The target was the HTH merR-type domain-containing protein from Vibrionales, possibly just one domain of it.

Target sequence: MDKYKISDLAKEFDITTRSIRFYEDVGLIEPERKGNIRVYQRRDKIRLKLILRGKRLGFSLAEIRELFELYDTKQSDGQLLKMLTIIDEKQAHLQQQLDDISVVMNELETAKERCKQALSNNKTNSQ

Starting binder: ARRSSLLIRIFRALFNRLKPFFKRIVSVGRRLAAALDDADDDDDSEIKKKLKRLLRRVKRIAKFVRELAEFIEDLIEYIEEEDEEDS

A model of the two together, with the target as the first chain:
Amino acid sequence: MDKYKISDLAKEFDITTRSIRFYEDVGLIEPERKGNIRVYQRRDKIRLKLILRGKRLGFSLAEIRELFELYDTKQSDGQLLKMLTIIDEKQAHLQQQLDDISVVMNELETAKERCKQALSNNKTNSQ
Amino acid sequence: ARRSSLLIRIFRALFNRLKPFFKRIVSVGRRLAAALDDADDDDDSEIKKKLKRLLRRVKRIAKFVRELAEFIEDLIEYIEEEDEEDS
């Protein structure tokens, strides 16, 4: 049975225990309480992974909260389909960024080739 | 449960579409590295600076694609975990 202390999760994800407590305070993570000790389960770890990666990818905490709050399969599917659309848009944006890099790279190669031809012509003429 | 299986298949298909894109990222990176070698000892310092800048951008794109692939895997894991609790 997967049980974690707050310090175990903080160390694994290289975040502060304060950050994990914040996600609890806003209702994104709901650890079990055994006396004064917070016990985090596999479900809590999966949610924390989604929060941290989602933020790095530009998902809002509100979008992530909607996913968790729509526990009913019917409503969870709706938020998951929204996330599909967002992921597809992010992939298209990255595609465009790589296309832009390829264009600049080709321009630099063309400029370099023109410089080589100019230098070759100068060597021929200076003789 | 059957609907969740369809969603998992859709997310796996999206994950698999990242593979050819990642191959393209590697190809552009190799081309940039080769161009940097070619510019090393000449008076191409402006081109060399720009190529280094482009290579950093490609590395950032590679990192983001890796994060996106891992996020898709986390979403699949979440779907599977939620289905187990509903059963």
């Amino acid at each position: 049975m997967d049980k974690y202390k707050i310090s175990d999760l903080a160390k694994e994800f290289d975040i502060t225990t304060r950050s994990i407590r914040f996600y609890e305070d806003v209702g994104l993570i709901e650890p079990e309480r055994k006396g004064n000790i917070r016990v985090y389960q596999r479900r809590d770890k999966i949610r924390l992974k989604l929060i941290l990666r989602g933020k790095r990818l530009g998902f809002s905490l509100a979008e992530i909260r909607e996913l968790f709050e729509l526990y009913d399969t019917k409503q969870s599917d709706g938020q998951l389909l929204k996330m599909l659309t967002i992921i597809d848009e992010k992939q298209a944006h990255l595609q465009q960024q790589l296309d832009d890099i390829s264009v600049v790279m080709n321009e630099l190669e063309t400029a370099k080739e023109r410089c080589k031809q100019a230098l070759s012509n100068n060597k021929t003429n200076s003789q | 449960a059957r609907r969740s299986s369809l969603l998992i298949r859709i997310f796996r298909a999206l994950f698999n579409r990242l593979k050819p894109f990642f191959k393209r990222i590697v190809s552009v990176g190799r081309r940039l590295a080769a161009a940097l070698d070619d510019a090393d000892d000449d008076d191409d310092s402006e081109i060399k600076k720009k190529l280094k800048r482009l290579l950093r951008r490609v590395k950032r794109i590679a990192k983001f694609v890796r994060e996106l692939a891992e996020f898709i895997e986390d979403l699949i894991e979440y779907i599977e975990e939620e289905d187990e609790e509903d059963s």

All structures and binding outcomes here were computed, not measured.

## Mutant 1

The glutamate 82 to aspartate mutant of the binder was predicted to lose affinity. On the binder's second helix, either residue formed a salt bridge with target Arg43 and packed on Tyr71. The shorter aspartate, however, sat near the target's Asp72, so charge repulsion may explain the loss.

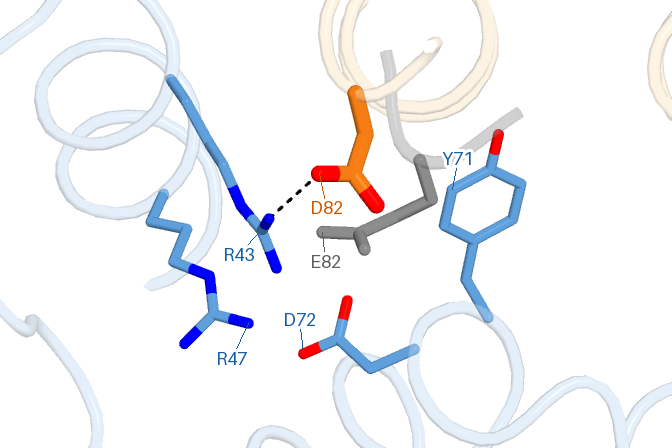
Glutamate 82 to aspartate by target Arg43, Arg47, Tyr71 and Asp72, with the old side chain gray, the new one orange and target residues blue. Only one of the repeated predictions is pictured each time, with dashes for its possible hydrogen bonds; only those that persist from model to model count as bonds in the text.

## Mutant 2

Leucine 54 to valine plus glutamate 70 to phenylalanine: predicted binding deteriorated sharply versus the working design. Leu54 had packed against target Ile101, Val104 and Met105, while Glu70 had paired with target Arg53. The mutant gave no reliable bound structure, and either shorter reach or the missing charge could have been responsible.

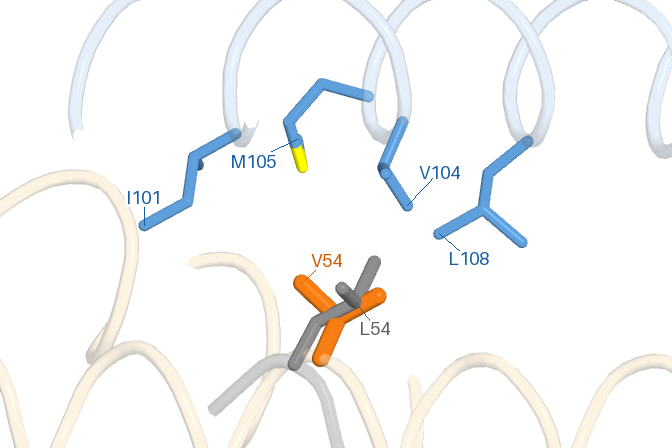
Leucine 54 to valine, with target Ile101, Val104, Met105 and Leu108.

## Mutant 3

The isoleucine 61 to arginine mutant was compared with the working design, and its predicted binding was worse. Arginine kept isoleucine's contact with target Gln97 and added a hydrogen bond to it. But binder Val28 and Leu54 lost contact with target Leu98 and Ile101, respectively, suggesting that the long, charged side chain disturbed nearby hydrophobic packing.

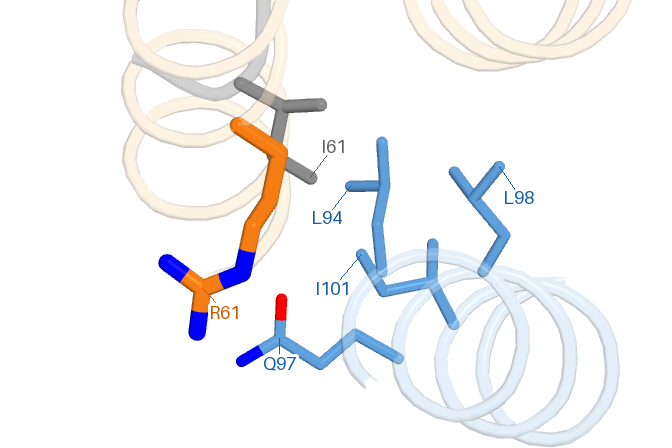
Isoleucine 61 to arginine among target Leu94, Gln97, Leu98 and Ile101.

## Mutant 4

The isoleucine 72 to methionine mutant was predicted to lose a great deal of affinity. Ile72, on the second helix, had rested against target Ile87. Methionine is also hydrophobic, yet the mutant could not be placed confidently on the target. That single contact did not explain so large an effect.

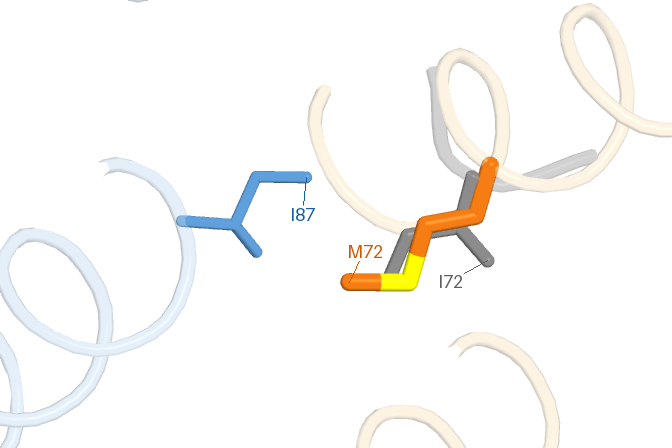
Isoleucine 72 to methionine beside target Ile87.

## Mutant 5

Glutamate 77 to glutamine: modelled binding fell below that of the working design. Glu77 had formed salt bridges with target Arg42 and Lys49 and leaned on Ile46. Glutamine, similar in size but neutral, made no lasting contact with the target, so the negative charge was probably what mattered.

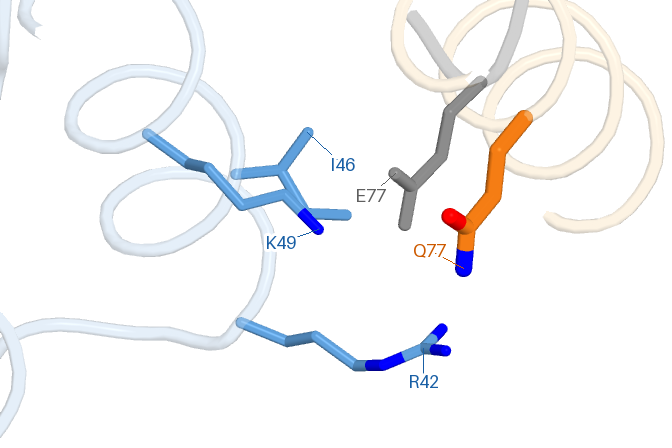
Glutamate 77 to glutamine near target Arg42, Ile46 and Lys49.

## Mutant 6

The arginine 57 to alanine mutant was judged against the working design, and its expected binding was far worse. Arg57 had lain against target Ile101, and without it no dependable complex emerged. Arginine's long hydrocarbon stem can cover a hydrophobic neighbour in a way alanine cannot, which may be part of the reason.

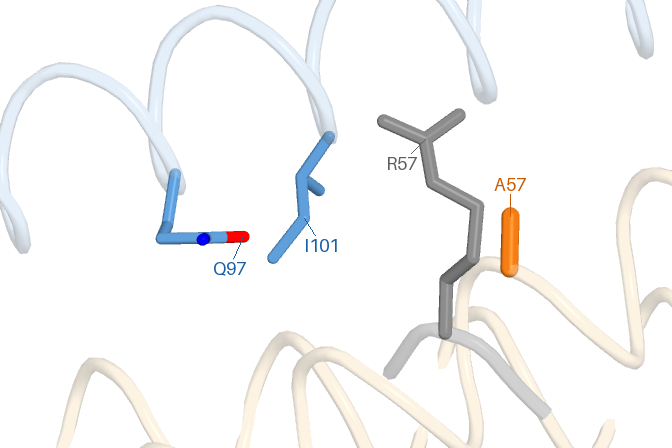
Arginine 57 to alanine, with target Gln97 and Ile101.

## Mutant 7

The mutant combining arginine 17 to isoleucine with glutamate 70 to methionine lost predicted affinity. On the first helix, Arg17's salt bridge to target Asp88 gave way to a glancing contact with Gln91. On the second, Met70 still lay against target Arg53 but could not pair with its charge. Either lost salt bridge might have contributed.

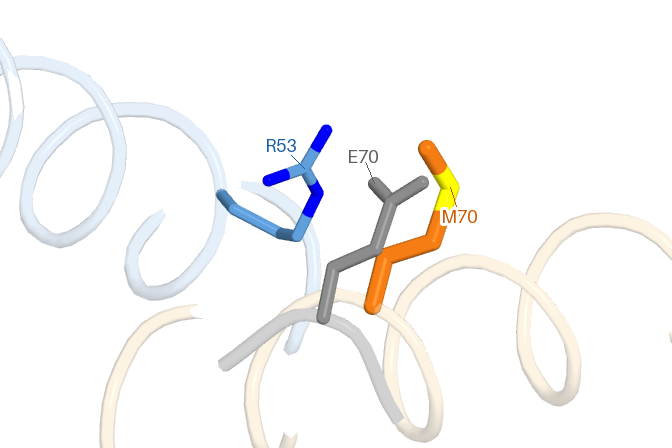
Glutamate 70 to methionine next to target Arg53.

## Mutant 8

Isoleucine 61 to tyrosine plus glutamate 67 to glutamine: computed binding dropped far below the working design's. Ile61 had touched target Gln97, and Glu67 had formed salt bridges with target Arg53 and Arg56 while packing on Leu57. With no trustworthy structure for the mutant, crowding by the ring and loss of the charge were both plausible causes.

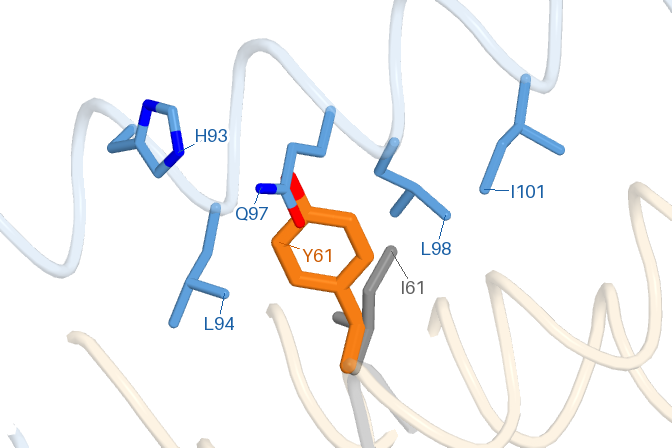
Isoleucine 61 to tyrosine, laid onto the earlier design's pose, with target His93, Leu94, Gln97, Leu98 and Ile101.

## Mutant 9

The isoleucine 61 to threonine mutant was weighed against the working design, and its predicted binding was weaker. Threonine contacted target Leu98 instead of Gln97, while binder Val28 lost its hold on Leu98. Taken with the arginine and tyrosine mutants, this suggested that position 61 suited a medium-sized, nonpolar side chain.

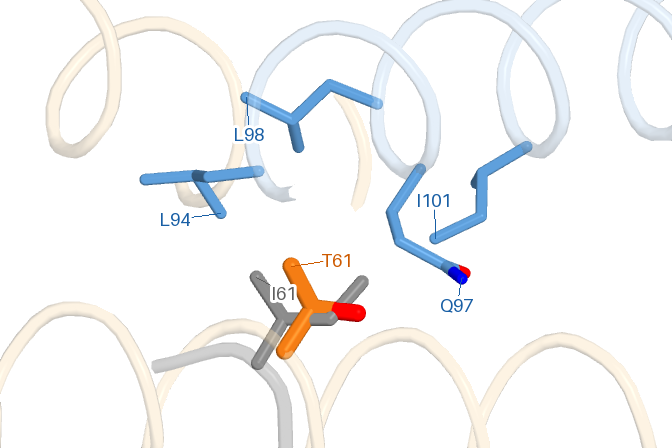
Isoleucine 61 to threonine among target Leu94, Gln97, Leu98 and Ile101.

## Mutant 10

The tyrosine 78 to histidine mutant was predicted to gain affinity, and it became the working design. Tyrosine had packed on target Ile46, Leu50, Leu67 and Phe68, with a hydrogen bond to the Leu67 backbone. Histidine kept Leu50 and Phe68, picked up Arg47, and bonded to the Phe68 backbone instead. The smaller ring may have fitted this site more comfortably. Elsewhere, binder Arg3 gained contacts with target Tyr71 and the Leu70 backbone.

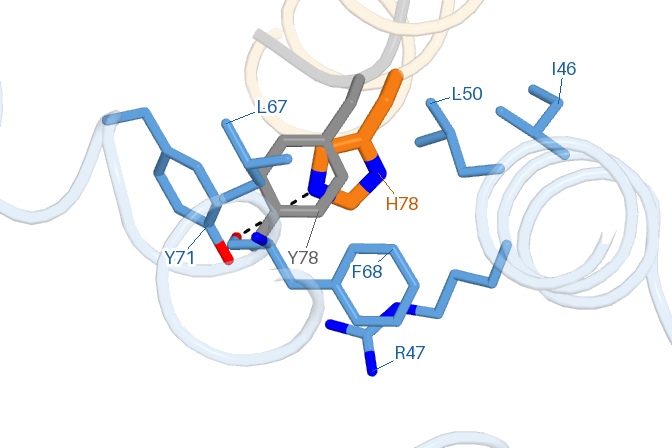
Tyrosine 78 to histidine, with target Ile46, Arg47, Leu50, Leu67, Phe68 and Tyr71.

## Mutant 11

Glutamate 85 to leucine: predicted binding improved over the working design, and the swap was kept. Near the end of the second helix, a salt bridge with target Arg43 was replaced by packing against that same residue. Binder Ser4 and Asp83 also gained contact with target Tyr71. The old bridge may have been dispensable because binder Glu82 had already paired with Arg43.

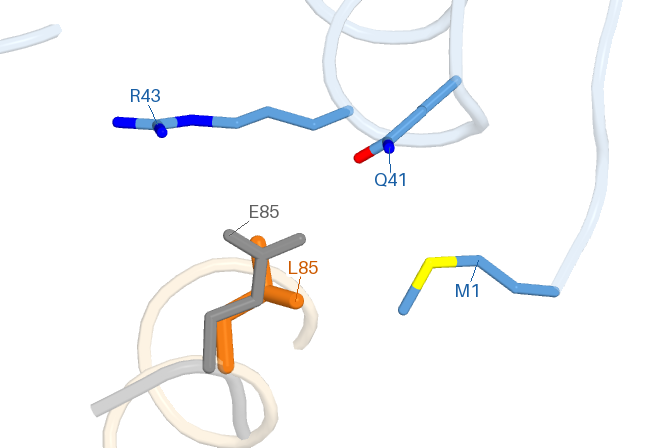
Glutamate 85 to leucine near target Met1, Gln41 and Arg43.

## Mutant 12

The leucine 7 to aspartate mutant was set against the working design, and its modelled binding was worse. Leu7, early in the first helix, had packed on target Leu70 and Leu80. Aspartate kept Leu80 and hydrogen-bonded to Tyr71, but Leu70 lost its contacts with binder residues 3, 7 and 11. The new bond probably could not repay the cost of a charge among leucines.

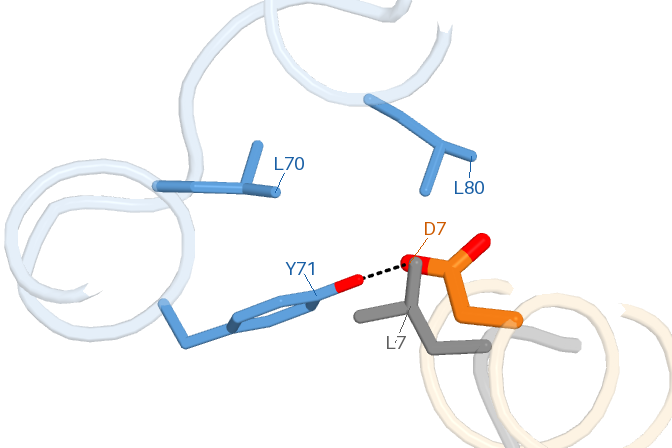
Leucine 7 to aspartate, with target Leu70, Tyr71 and Leu80.

## Mutant 13

The phenylalanine 11 to isoleucine mutant showed a large loss of predicted affinity. The ring had spanned target Leu70 and Leu84, whereas isoleucine touched only Met83. Binder Arg3 also lost its hydrogen bond to the target's Leu70 backbone. Hydrophobicity alone was apparently insufficient without the ring's size and shape.

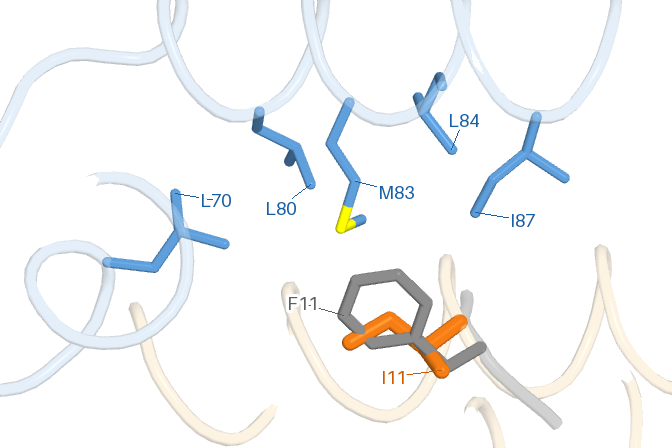
Phenylalanine 11 to isoleucine among target Leu70, Leu80, Met83, Leu84 and Ile87.

## Mutant 14

Arginine 3 to tyrosine plus valine 28 to tyrosine: expected binding deteriorated greatly versus the working design. Tyr3 rested on target Gln75, giving up arginine's salt bridge to Asp77 and hydrogen bond to the Leu70 backbone. Tyr28 kept valine's contacts with target Leu98 and Met105 and added Ile101 and Ser102, but binder Arg24 lost its hydrogen bond to Ser102. Lost polar contacts, crowding or both could have been responsible.

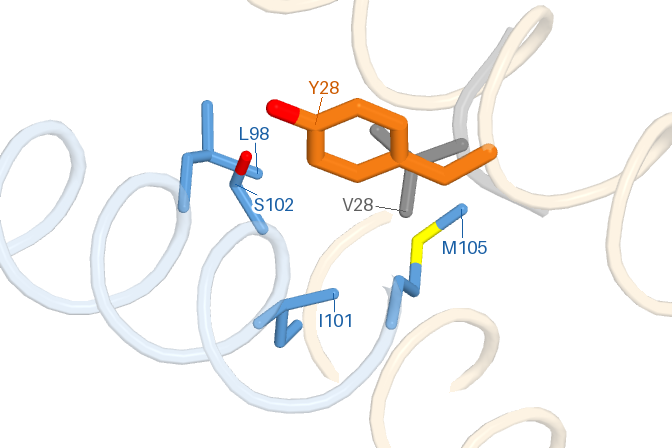
Valine 28 to tyrosine, with target Leu98, Ile101, Ser102 and Met105.

## Mutant 15

The valine 28 to glycine mutant was compared with the working design, and its predicted binding was much worse. Valine had sat between target Leu98 and Met105, while glycine only grazed Met105. Binder Leu54 also came away from target Ile101 and Met105. Glycine likely left a cavity, and it may have destabilized the first helix too.

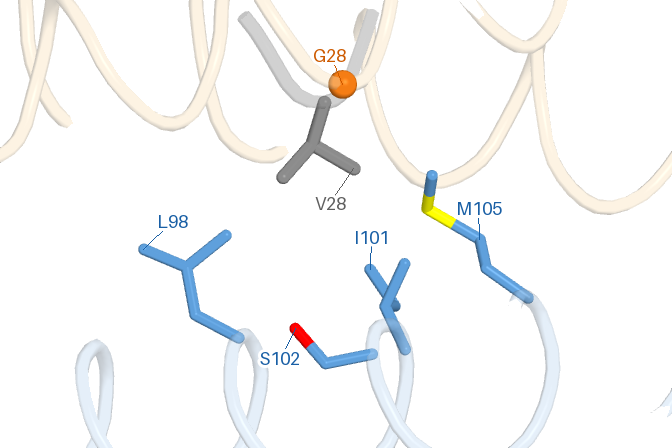
Valine 28 to glycine, with target Leu98, Ile101, Ser102 and Met105.

## Mutant 16

The leucine 32 to tyrosine mutant was predicted to lose affinity. Tyrosine kept leucine's contact with target Met105 and also reached Ile101. Further along the same helix, though, binder Phe21 and Arg24 let go of target Leu98, and Arg24 lost its salt bridge to Asp99. The bulkier ring may have nudged the helix out of position.

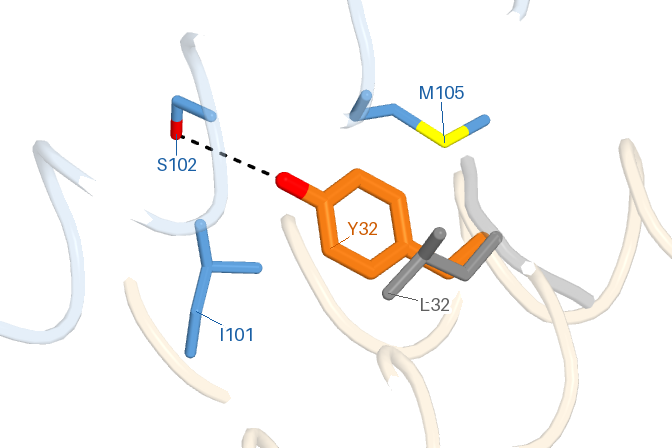
Leucine 32 to tyrosine near target Ile101, Ser102 and Met105.

## Mutant 17

Isoleucine 25 to threonine plus alanine 35 to methionine: computed binding improved over the working design, and both swaps were carried forward. Ile25 had only brushed target Leu98, whereas threonine packed against it. Ala35 had scarcely reached target Lys112, whereas methionine lay across Met105, Leu108 and Glu109. Both sites appeared to fit better, but neither swap was tried alone, so the credit could not be divided.

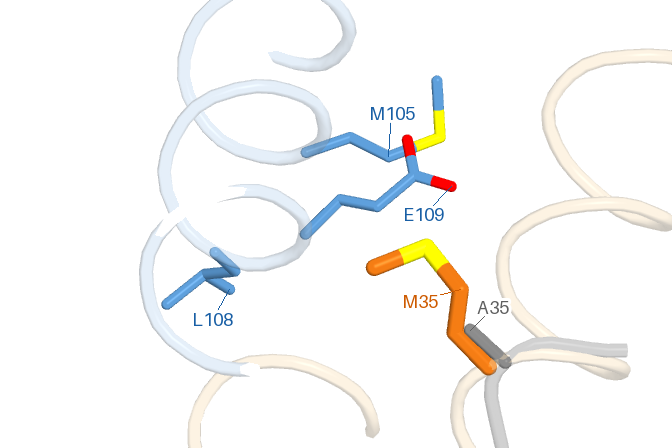
Alanine 35 to methionine, with target Met105, Leu108 and Glu109.

## Mutant 18

The leucine 75 to isoleucine mutant was judged against the working design. Its predicted binding was about the same, and leucine stayed. Isoleucine kept the contact with target Leu67 but not Leu50. New packing by binder Phe11 on target Leu80 and Met83 may have offset that loss.

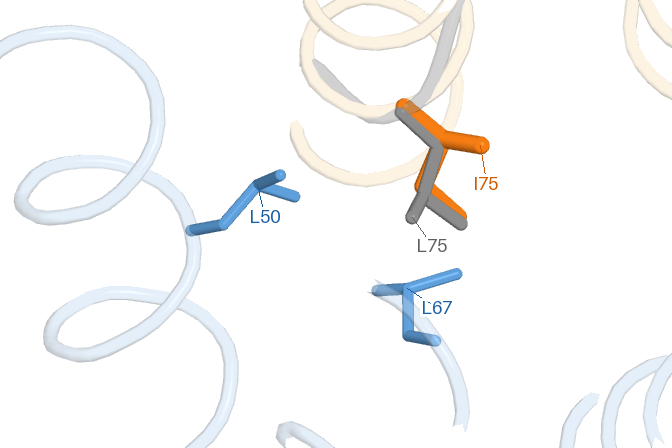
Leucine 75 to isoleucine beside target Leu50 and Leu67.

## Mutant 19

The arginine 31 to lysine mutant roughly kept its predicted affinity and was not adopted. Lysine preserved the packing on target Met105 and the salt bridge to Glu109, dropping the hydrogen bond to Asn106. That bond therefore seemed to contribute little.

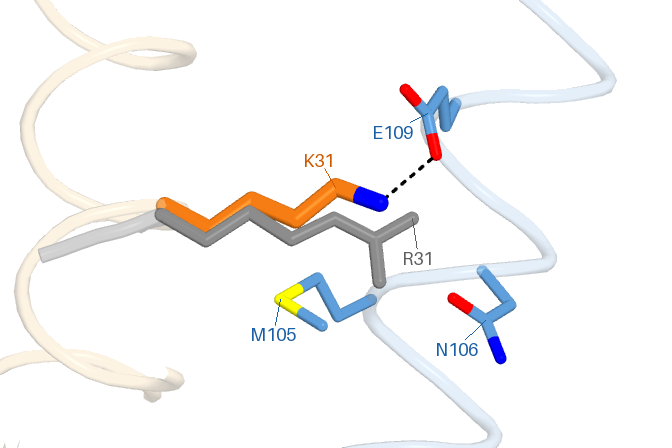
Arginine 31 to lysine, with target Met105, Asn106 and Glu109.

## What the predictions favored

The best design came from mutant 17 and carried tyrosine 78 to histidine, glutamate 85 to leucine, isoleucine 25 to threonine and alanine 35 to methionine. It was predicted to bind far better than the starting binder, with a confidently modelled interface.

Final binder: ARRSSLLIRIFRALFNRLKPFFKRTVSVGRRLAAMLDDADDDDDSEIKKKLKRLLRRVKRIAKFVRELAEFIEDLIEHIEEEDELDS

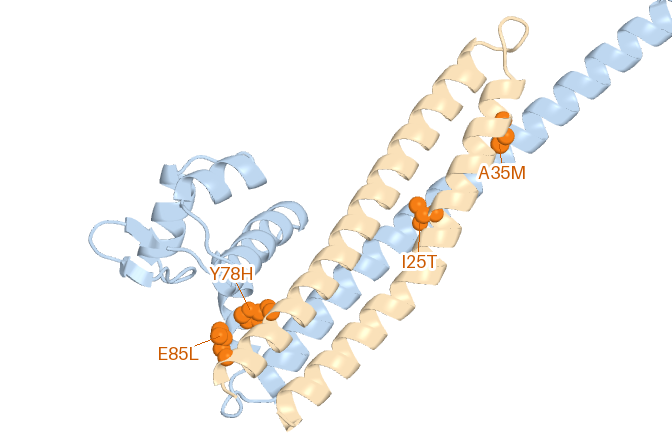
The final complex, with the target pale blue, the binder pale orange and the side chains that differ from the start as orange spheres.

The predictions favored closely fitted, largely nonpolar side chains along the target's Leu94 to Leu108 stretch: binder Val28, Leu32, Leu54 and Ile61, the long stem of Arg57, and the Thr25 and Met35 pair. Around target Leu70, Leu80 and Leu84, they favored leucine at binder position 7 and phenylalanine at 11. They also preferred isoleucine to methionine at 72.

Facing the target's basic Arg42, Lys49, Arg53 and Arg56, the models favored acidic binder residues, most clearly Glu77, with Glu67 and Glu70 changed only in double mutants. Target Arg43 was best served by binder Glu82 together with Leu85, and the site by target Phe68 by histidine at 78. Binder position 31 accepted arginine or lysine, and 75 accepted leucine or isoleucine.

The changes to avoid, by these predictions, were shrinking well-packed side chains, putting charges or bulky rings into snug hydrophobic sites, and bringing an acid close to target Asp72. An added contact was no guarantee of better predicted binding when neighbouring residues lost theirs.